A phenylalanine, set in a loop beside a proline, is the most distinctive residue at this site on the target, a bacterial CinA C-terminal domain-containing protein. The rest of the site is made of helix and loop residues, among them a histidine and an aspartate. Every structure and binding verdict here came from computation rather than experiment.

Target sequence: MSETDFRSLCEKVFAHLAARDLRLVTVESCTGGMICAALTDIAGSSSVIEGGLVTYSNALKNSAAGVPEETLVRYGAVSEETAQAMAEGALCHAADASVAVSVTGIAGPDGGSADKPVGTVCFGLAIFPGKAISERHIFSGDRAAVRNATVRHALEMVLKV

Starting sequence of the 63-residue minibinder: MLEKIVKTEDGHTIRVELRKTKLGYEYVAYSVDTDEPFSEAMTKTALKYKKILKEEAERRDAQ

Structure prediction before any mutation:
Amino acid sequence: MSETDFRSLCEKVFAHLAARDLRLVTVESCTGGMICAALTDIAGSSSVIEGGLVTYSNALKNSAAGVPEETLVRYGAVSEETAQAMAEGALCHAADASVAVSVTGIAGPDGGSADKPVGTVCFGLAIFPGKAISERHIFSGDRAAVRNATVRHALEMVLKV
Amino acid sequence: MLEKIVKTEDGHTIRVELRKTKLGYEYVAYSVDTDEPFSEAMTKTALKYKKILKEEAERRDAQ
Repeated sequence: MSETDFRSLCEKVFAHLAARDLRLVTVESCTGGMICAALTDIAGSSSVIEGGLVTYSNALKNSAAGVPEETLVRYGAVSEETAQAMAEGALCHAADASVAVSVTGIAGPDGGSADKPVGTVCFGLAIFPGKAISERHIFSGDRAAVRNATVRHALEMVLKV
Repeated sequence: MLEKIVKTEDGHTIRVELRKTKLGYEYVAYSVDTDEPFSEAMTKTALKYKKILKEEAERRDAQ
């Protein structure tokens, strides 16, 4: 899987957000910061990108993104509910952000279960102060393929704001 | 801690707050007169006052 397509997609995201006077914050888990890195690789990105949180552990999802402990206990880290809470929480704390996109998933090769196989990724998307929408997808391929598919899909979701 | 109660262009009243929680400070907005999802006018106003509260908090911190 090639990830070289991100530059063109990120430029589209920039144009989209700039045209709407929107400012994006990312909240990442399984991608480890790849979404924010792709976006900030573009010169001039500081005009529309607020930054990103990398909430790899449950503790950090709670303490940095404000995901309720009950949400993590009840639904798990990889859930639409957690992805929604990640996006909403980032908007509550990031004063200059208007839109948040969040991702949490199982990139593998380990960590899957019958209910949440390897490749399961949940997404959140919110505009302050509204409720987040969510999506759940199961991507194929190895760890790199799952992470790359997650980056692409998150960017595509932002384009639909 | 800090708050603004404002009318939107489409006639709703919203409350925008900067709250202190155990996790730090957070911005919250909600309607005081409807349970419906935020309209475009309500969202635009909420974002405007989020920035206003940020600036007010920064002025108070500078004192």

Below, residues numbered under 60 belong to the binder and the rest to the target. The binder began with its third strand against Cys92, His93, Ala95, Phe128 and Pro129, and its first helix over residues 94 to 98 and Phe128. Each round modified the running best, initially this starting design.

The first round changed leucine 47 to alanine in the binder's helix, where the leucine lay against the target's Ser98 and Phe128. On this prediction, the replacement made binding weaker. No reliable bound arrangement emerged, probably because a lone methyl group left the aromatic ring poorly covered.

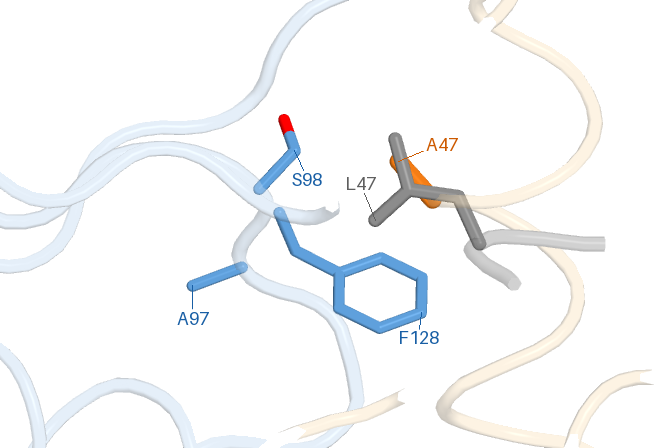
Leucine 47 to alanine near Ala97, Ser98 and Phe128, with the old side chain gray, the new one orange and target residues blue. Only one of the repeated predictions is pictured each time, with dashes for its possible hydrogen bonds; the text follows the consensus of the predictions, so the two can differ.

Round two combined alanine 46 to glutamate with lysine 50 to arginine. Ala46 touched Phe128 and Pro129, while Lys50 rested on Ala95 and Phe128 and hydrogen-bonded to the backbone of Leu91, Ala94 and Ala97. Swapping in the pair left a weaker predicted binder, with no dependable pose. Glutamate may have brought charge onto a nonpolar patch, or arginine's flat tip may have fitted poorly among the backbone oxygens.

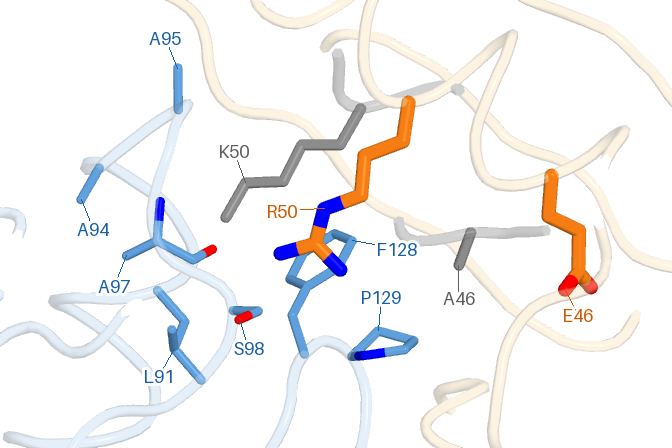
Alanine 46 to glutamate and lysine 50 to arginine, overlaid on the earlier pose near Leu91, Ala94, Ala97, Phe128 and Pro129.

Next came lysine 54 to tryptophan, at a helix position that touched Ala95 and formed a salt bridge with Asp96. Introducing it brought a decline in predicted binding. The variant could not be placed with confidence; lost charge, added bulk or both may have been responsible.

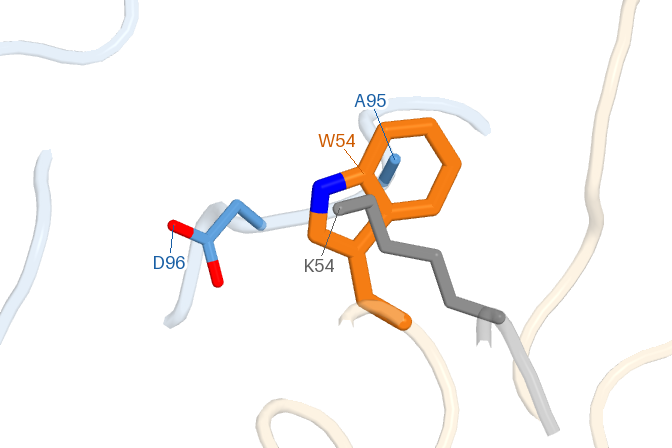
Lysine 54 to tryptophan beside Ala95 and Asp96.

Round four changed valine 28 to alanine, on the strand, where the valine only grazed Phe128. Under this replacement, computed affinity hardly moved. Alanine grazed the ring too, suggesting that valine's extra carbons had contributed little.

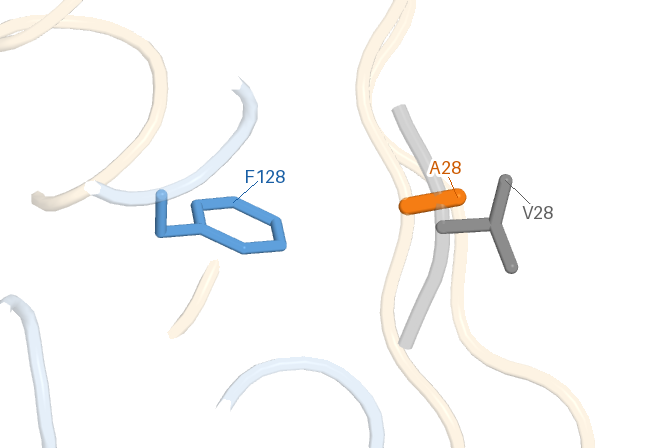
Valine 28 to alanine near Phe128.

Round five changed phenylalanine 38 to valine, at a loop position resting on Pro129. Set against the running best, its predicted binding was judged about equivalent. Valine touched both Pro129 and Gly130, so an aromatic ring seemed unnecessary here. Phe38 stayed.

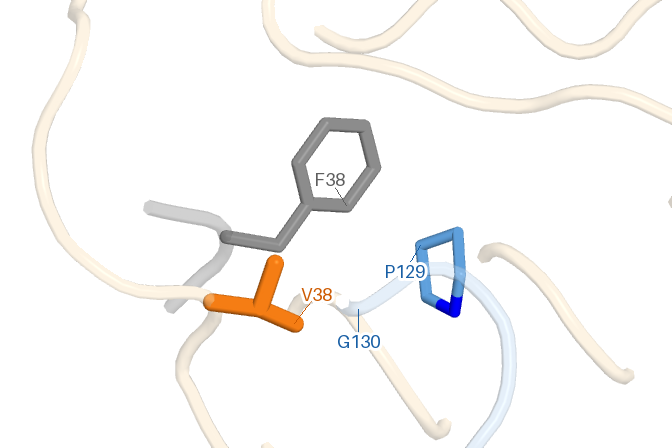
Phenylalanine 38 to valine beside Pro129 and Gly130.

Round six tried leucine 47 to glutamate, again at the contact with Ser98 and Phe128. The prediction was for weaker binding, and no trustworthy pose was found. Glutamate has the length alanine lacked, but burying its carboxylate against a phenyl ring was probably costly.

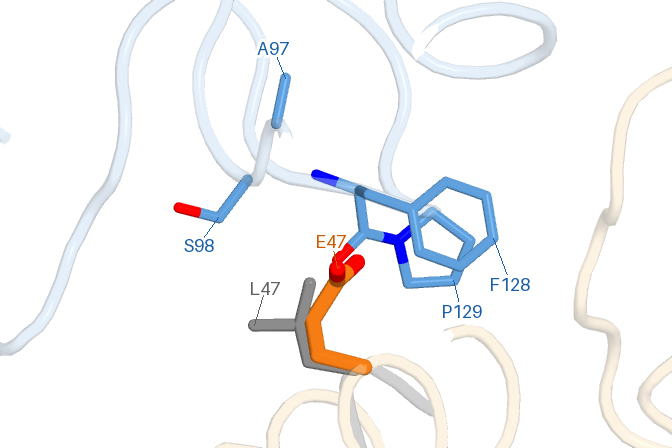
Leucine 47 to glutamate, overlaid on the earlier pose near Ser98, Phe128 and Pro129.

Round seven changed threonine 21 to aspartate, in a loop where the threonine made no lasting target contact. The swap left a stronger predicted binder, which became the running best. Asp21 hydrogen-bonded to His93, and nearby Leu23 gained contact with Ala64 and Ala65, although Glu26 lost touch with Cys92. A carboxylate is a good partner for a histidine NH, and this bond plausibly anchored the loop.

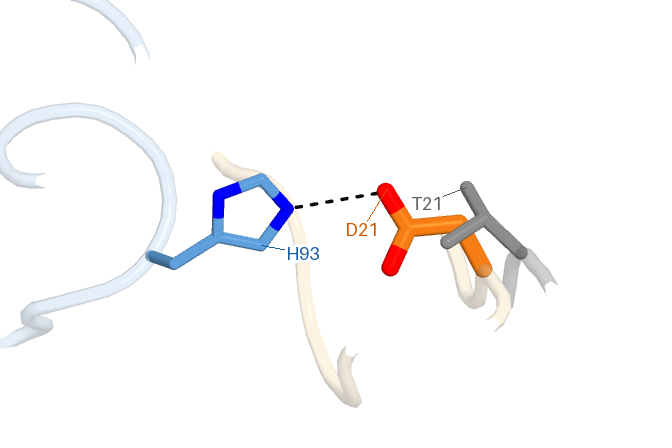
Threonine 21 to aspartate beside His93.

Round eight paired leucine 23 to histidine with phenylalanine 38 to leucine. Leu23 lay across Ser63, Ala64, Ala65 and His93, and Phe38 on Pro129. Together they produced a steep decline in predicted binding and no credible pose. Since position 38 had tolerated valine, the polar histidine was the likelier cause, though it was never tested alone.

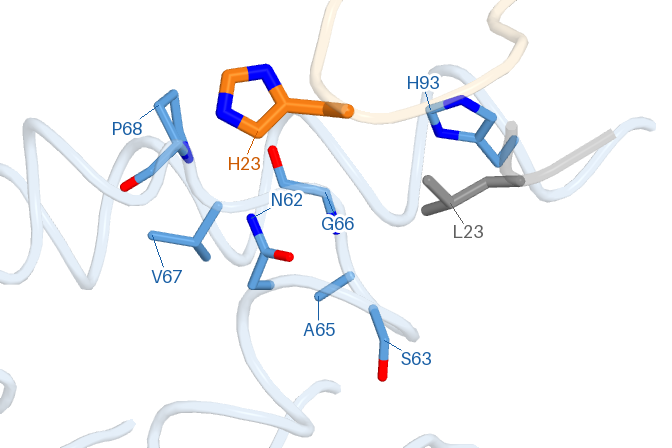
Leucine 23 to histidine, overlaid on the earlier pose near Ser63, Ala65, Gly66 and His93.

Round nine changed alanine 46 to leucine, at the helix contact with Phe128 and Pro129. Modelled affinity moved sharply downward, and the binder had no reliable placement. Leucine is nonpolar like that patch, so the likely problem was size: the helix seemed to sit too close to leave room for it.

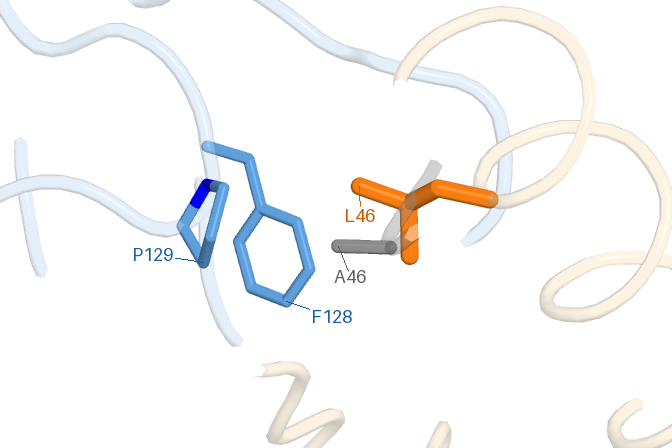
Alanine 46 to leucine beside Phe128 and Pro129.

Round ten tried valine 28 to lysine, at the strand position that only brushed Phe128. Its predicted binding was judged far better, and it became the running best, keeping Asp21. Lys28 likewise only brushed the ring. Elsewhere, Asp21 now lay against His93 as well as bonding to it, and Lys54 lost its packing against Asp96. These small shifts did not explain so large a gain.

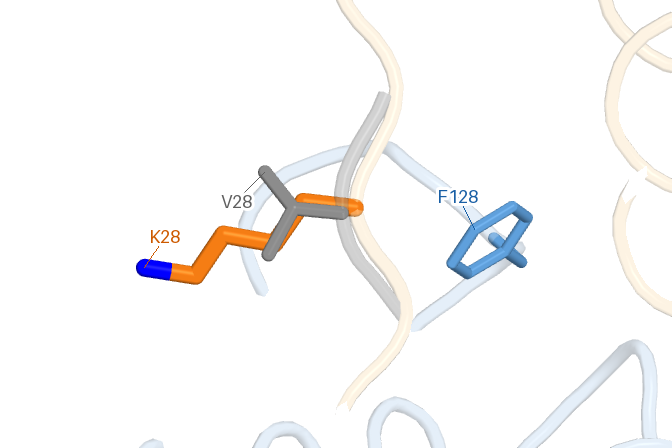
Valine 28 to lysine near Phe128.

Round eleven changed aspartate 21 to glutamine, replacing the residue that leaned on and hydrogen-bonded to His93. On this prediction, binding became much weaker. Gln21 held no lasting contact, and Leu23 lost its packing on Ala64, Gly66 and His93. New backbone hydrogen bonds (Leu23 to His93, Tyr25 to Cys92, Lys50 to Ala95) did not compensate. The histidine apparently favored aspartate's short reach, its charge, or both.

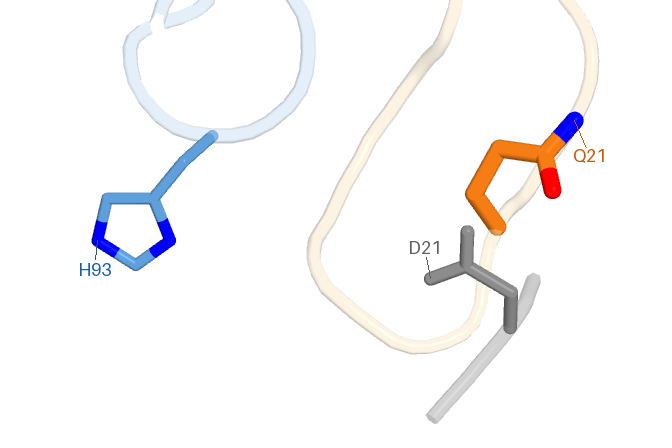
Aspartate 21 to glutamine near His93.

Round twelve changed lysine 51 to aspartate, at a helix position only just in reach of Ala95 and Asp96. The swap left a weaker predicted binder. Asp51 sat close to Asp96, and the like charges presumably repelled each other. Lys50 also traded its backbone hydrogen bond with Leu91 for one with Ala95.

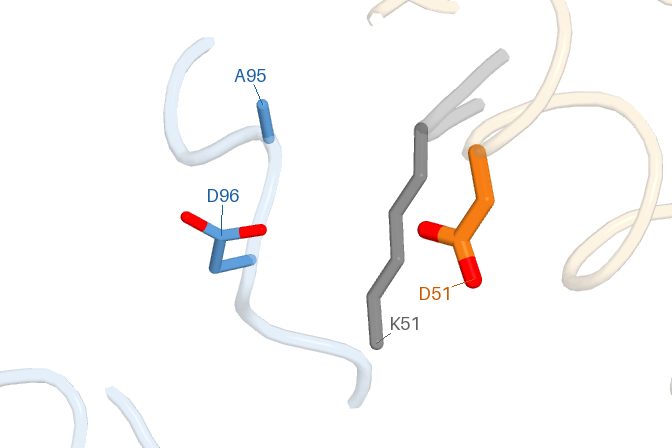
Lysine 51 to aspartate near Ala95 and Asp96.

Round thirteen joined aspartate 21 to glutamate with lysine 51 to tyrosine, altering both the His93 partner and the marginal contact with Ala95 and Asp96. The result was a large decline in predicted binding, without a dependable pose. Glutamate kept the charge but was longer, as glutamine had been, which hinted that length mattered. The tyrosine could equally have been responsible.

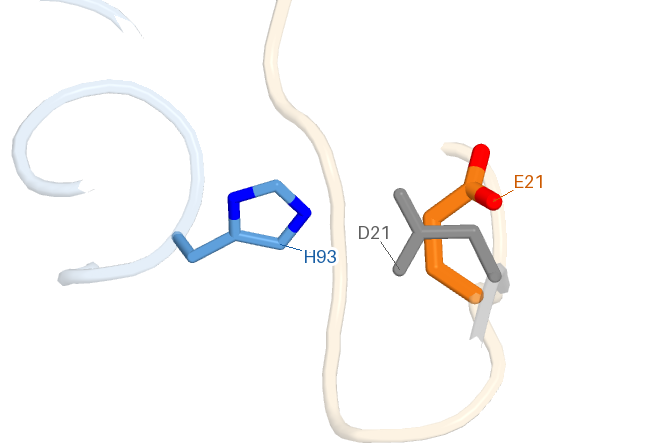
Aspartate 21 to glutamate, overlaid on the earlier pose near His93.

Round fourteen combined glutamate 26 to histidine with lysine 50 to tyrosine. Glu26, on the strand, touched His93, and Lys50 still bonded to the target's backbone while lying on Ala95 and Phe128. Computed affinity fell a long way, and no convincing complex formed. Tyrosine cannot reproduce an ammonium group's hydrogen bonds to several carbonyls, but losing the acid beside His93 may also have mattered.

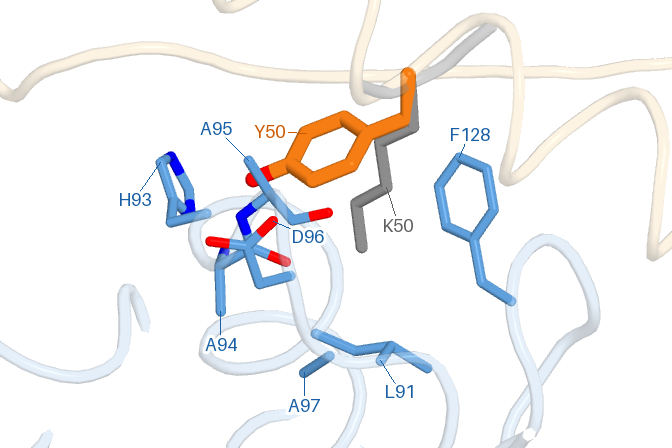
Lysine 50 to tyrosine, overlaid on the earlier pose near Leu91, Ala94, Ala95, Ala97 and Phe128.

Round fifteen paired glycine 24 to threonine with tyrosine 27 to leucine. Gly24, in the loop, had no regular target contact; Tyr27 lay on Ala95 and Phe128 and made a backbone-to-backbone hydrogen bond with Cys92. Predicted binding was judged far worse than the running best's, and the pose was uncertain. Leucine may have covered Phe128 less well than a ring, or threonine may have strained a turn that needed glycine.

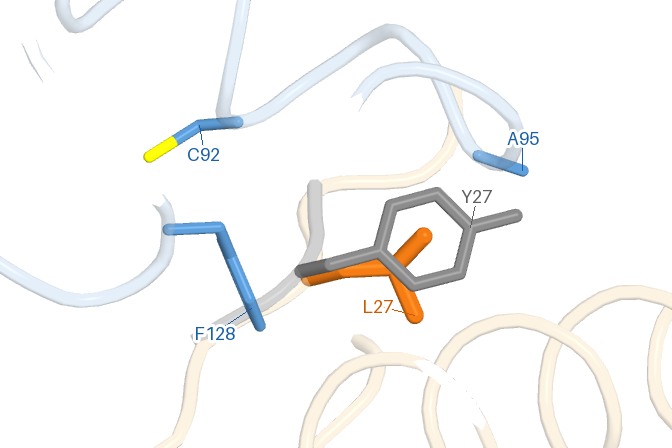
Tyrosine 27 to leucine, overlaid on the earlier pose near Cys92, Ala95 and Phe128.

Round sixteen combined leucine 23 to isoleucine with leucine 47 to methionine. Leu23 covered Ser63 through Gly66 and His93, while Leu47 met Ser98 and Phe128. On this prediction, the pair made binding stronger, and both were kept. Ile23 touched just Ser63 and His93, whereas Met47 added Ala97 to leucine's contacts. Tyr27 gained His93, and Lys54 lost its salt bridge to Asp96. Flexible, nonpolar methionine may have filled the space better, but neither replacement could be credited alone.

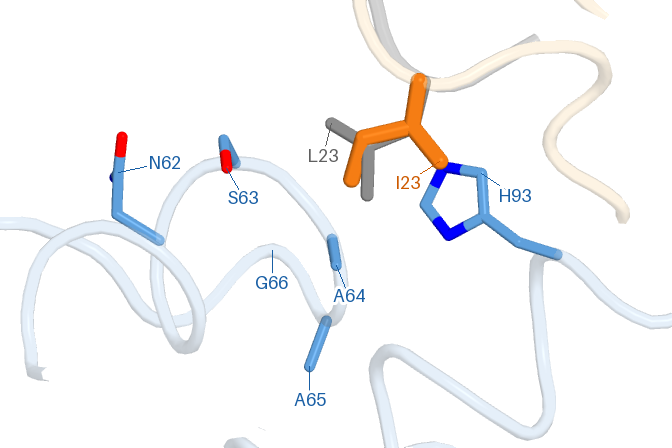
Leucine 23 to isoleucine near Ser63, Ala64, Ala65, Gly66 and His93.

The overall best design therefore carried Asp21, Ile23, Lys28 and Met47. It had a confidently modelled interface and was predicted to bind far better than the start.

Final sequence: MLEKIVKTEDGHTIRVELRKDKIGYEYKAYSVDTDEPFSEAMTKTAMKYKKILKEEAERRDAQ

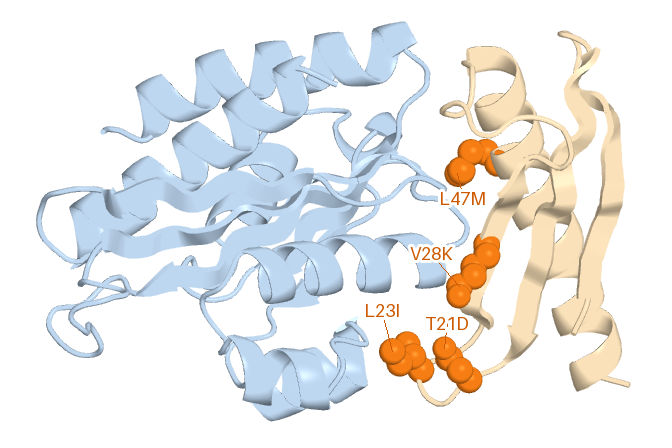
The whole final complex, with the target pale blue, the binder pale orange and side chains that differ from the start as orange spheres.

The predictions favored a close nonpolar fit around the target's Phe128 and Pro129: a small residue at binder position 46, and a long, uncharged one such as methionine or leucine at 47, with Tyr27, Ala29 and Phe38 completing the cover. At His93 they favored aspartate at 21, with an aliphatic residue at 23 and Glu26 alongside. Lys50, bonded to the backbone of Leu91, Ala94 and Ala97, looked worth keeping, as did Tyr27, although both were only replaced in pairs. Lysine was strongly favored at 28 for reasons the contacts did not reveal, while the Lys54 salt bridge seemed dispensable. The predictions argued against bulk at 46 or 54, a tiny or acidic residue at 47, a longer side chain at 21, and negative charge at 51 beside the target's Asp96.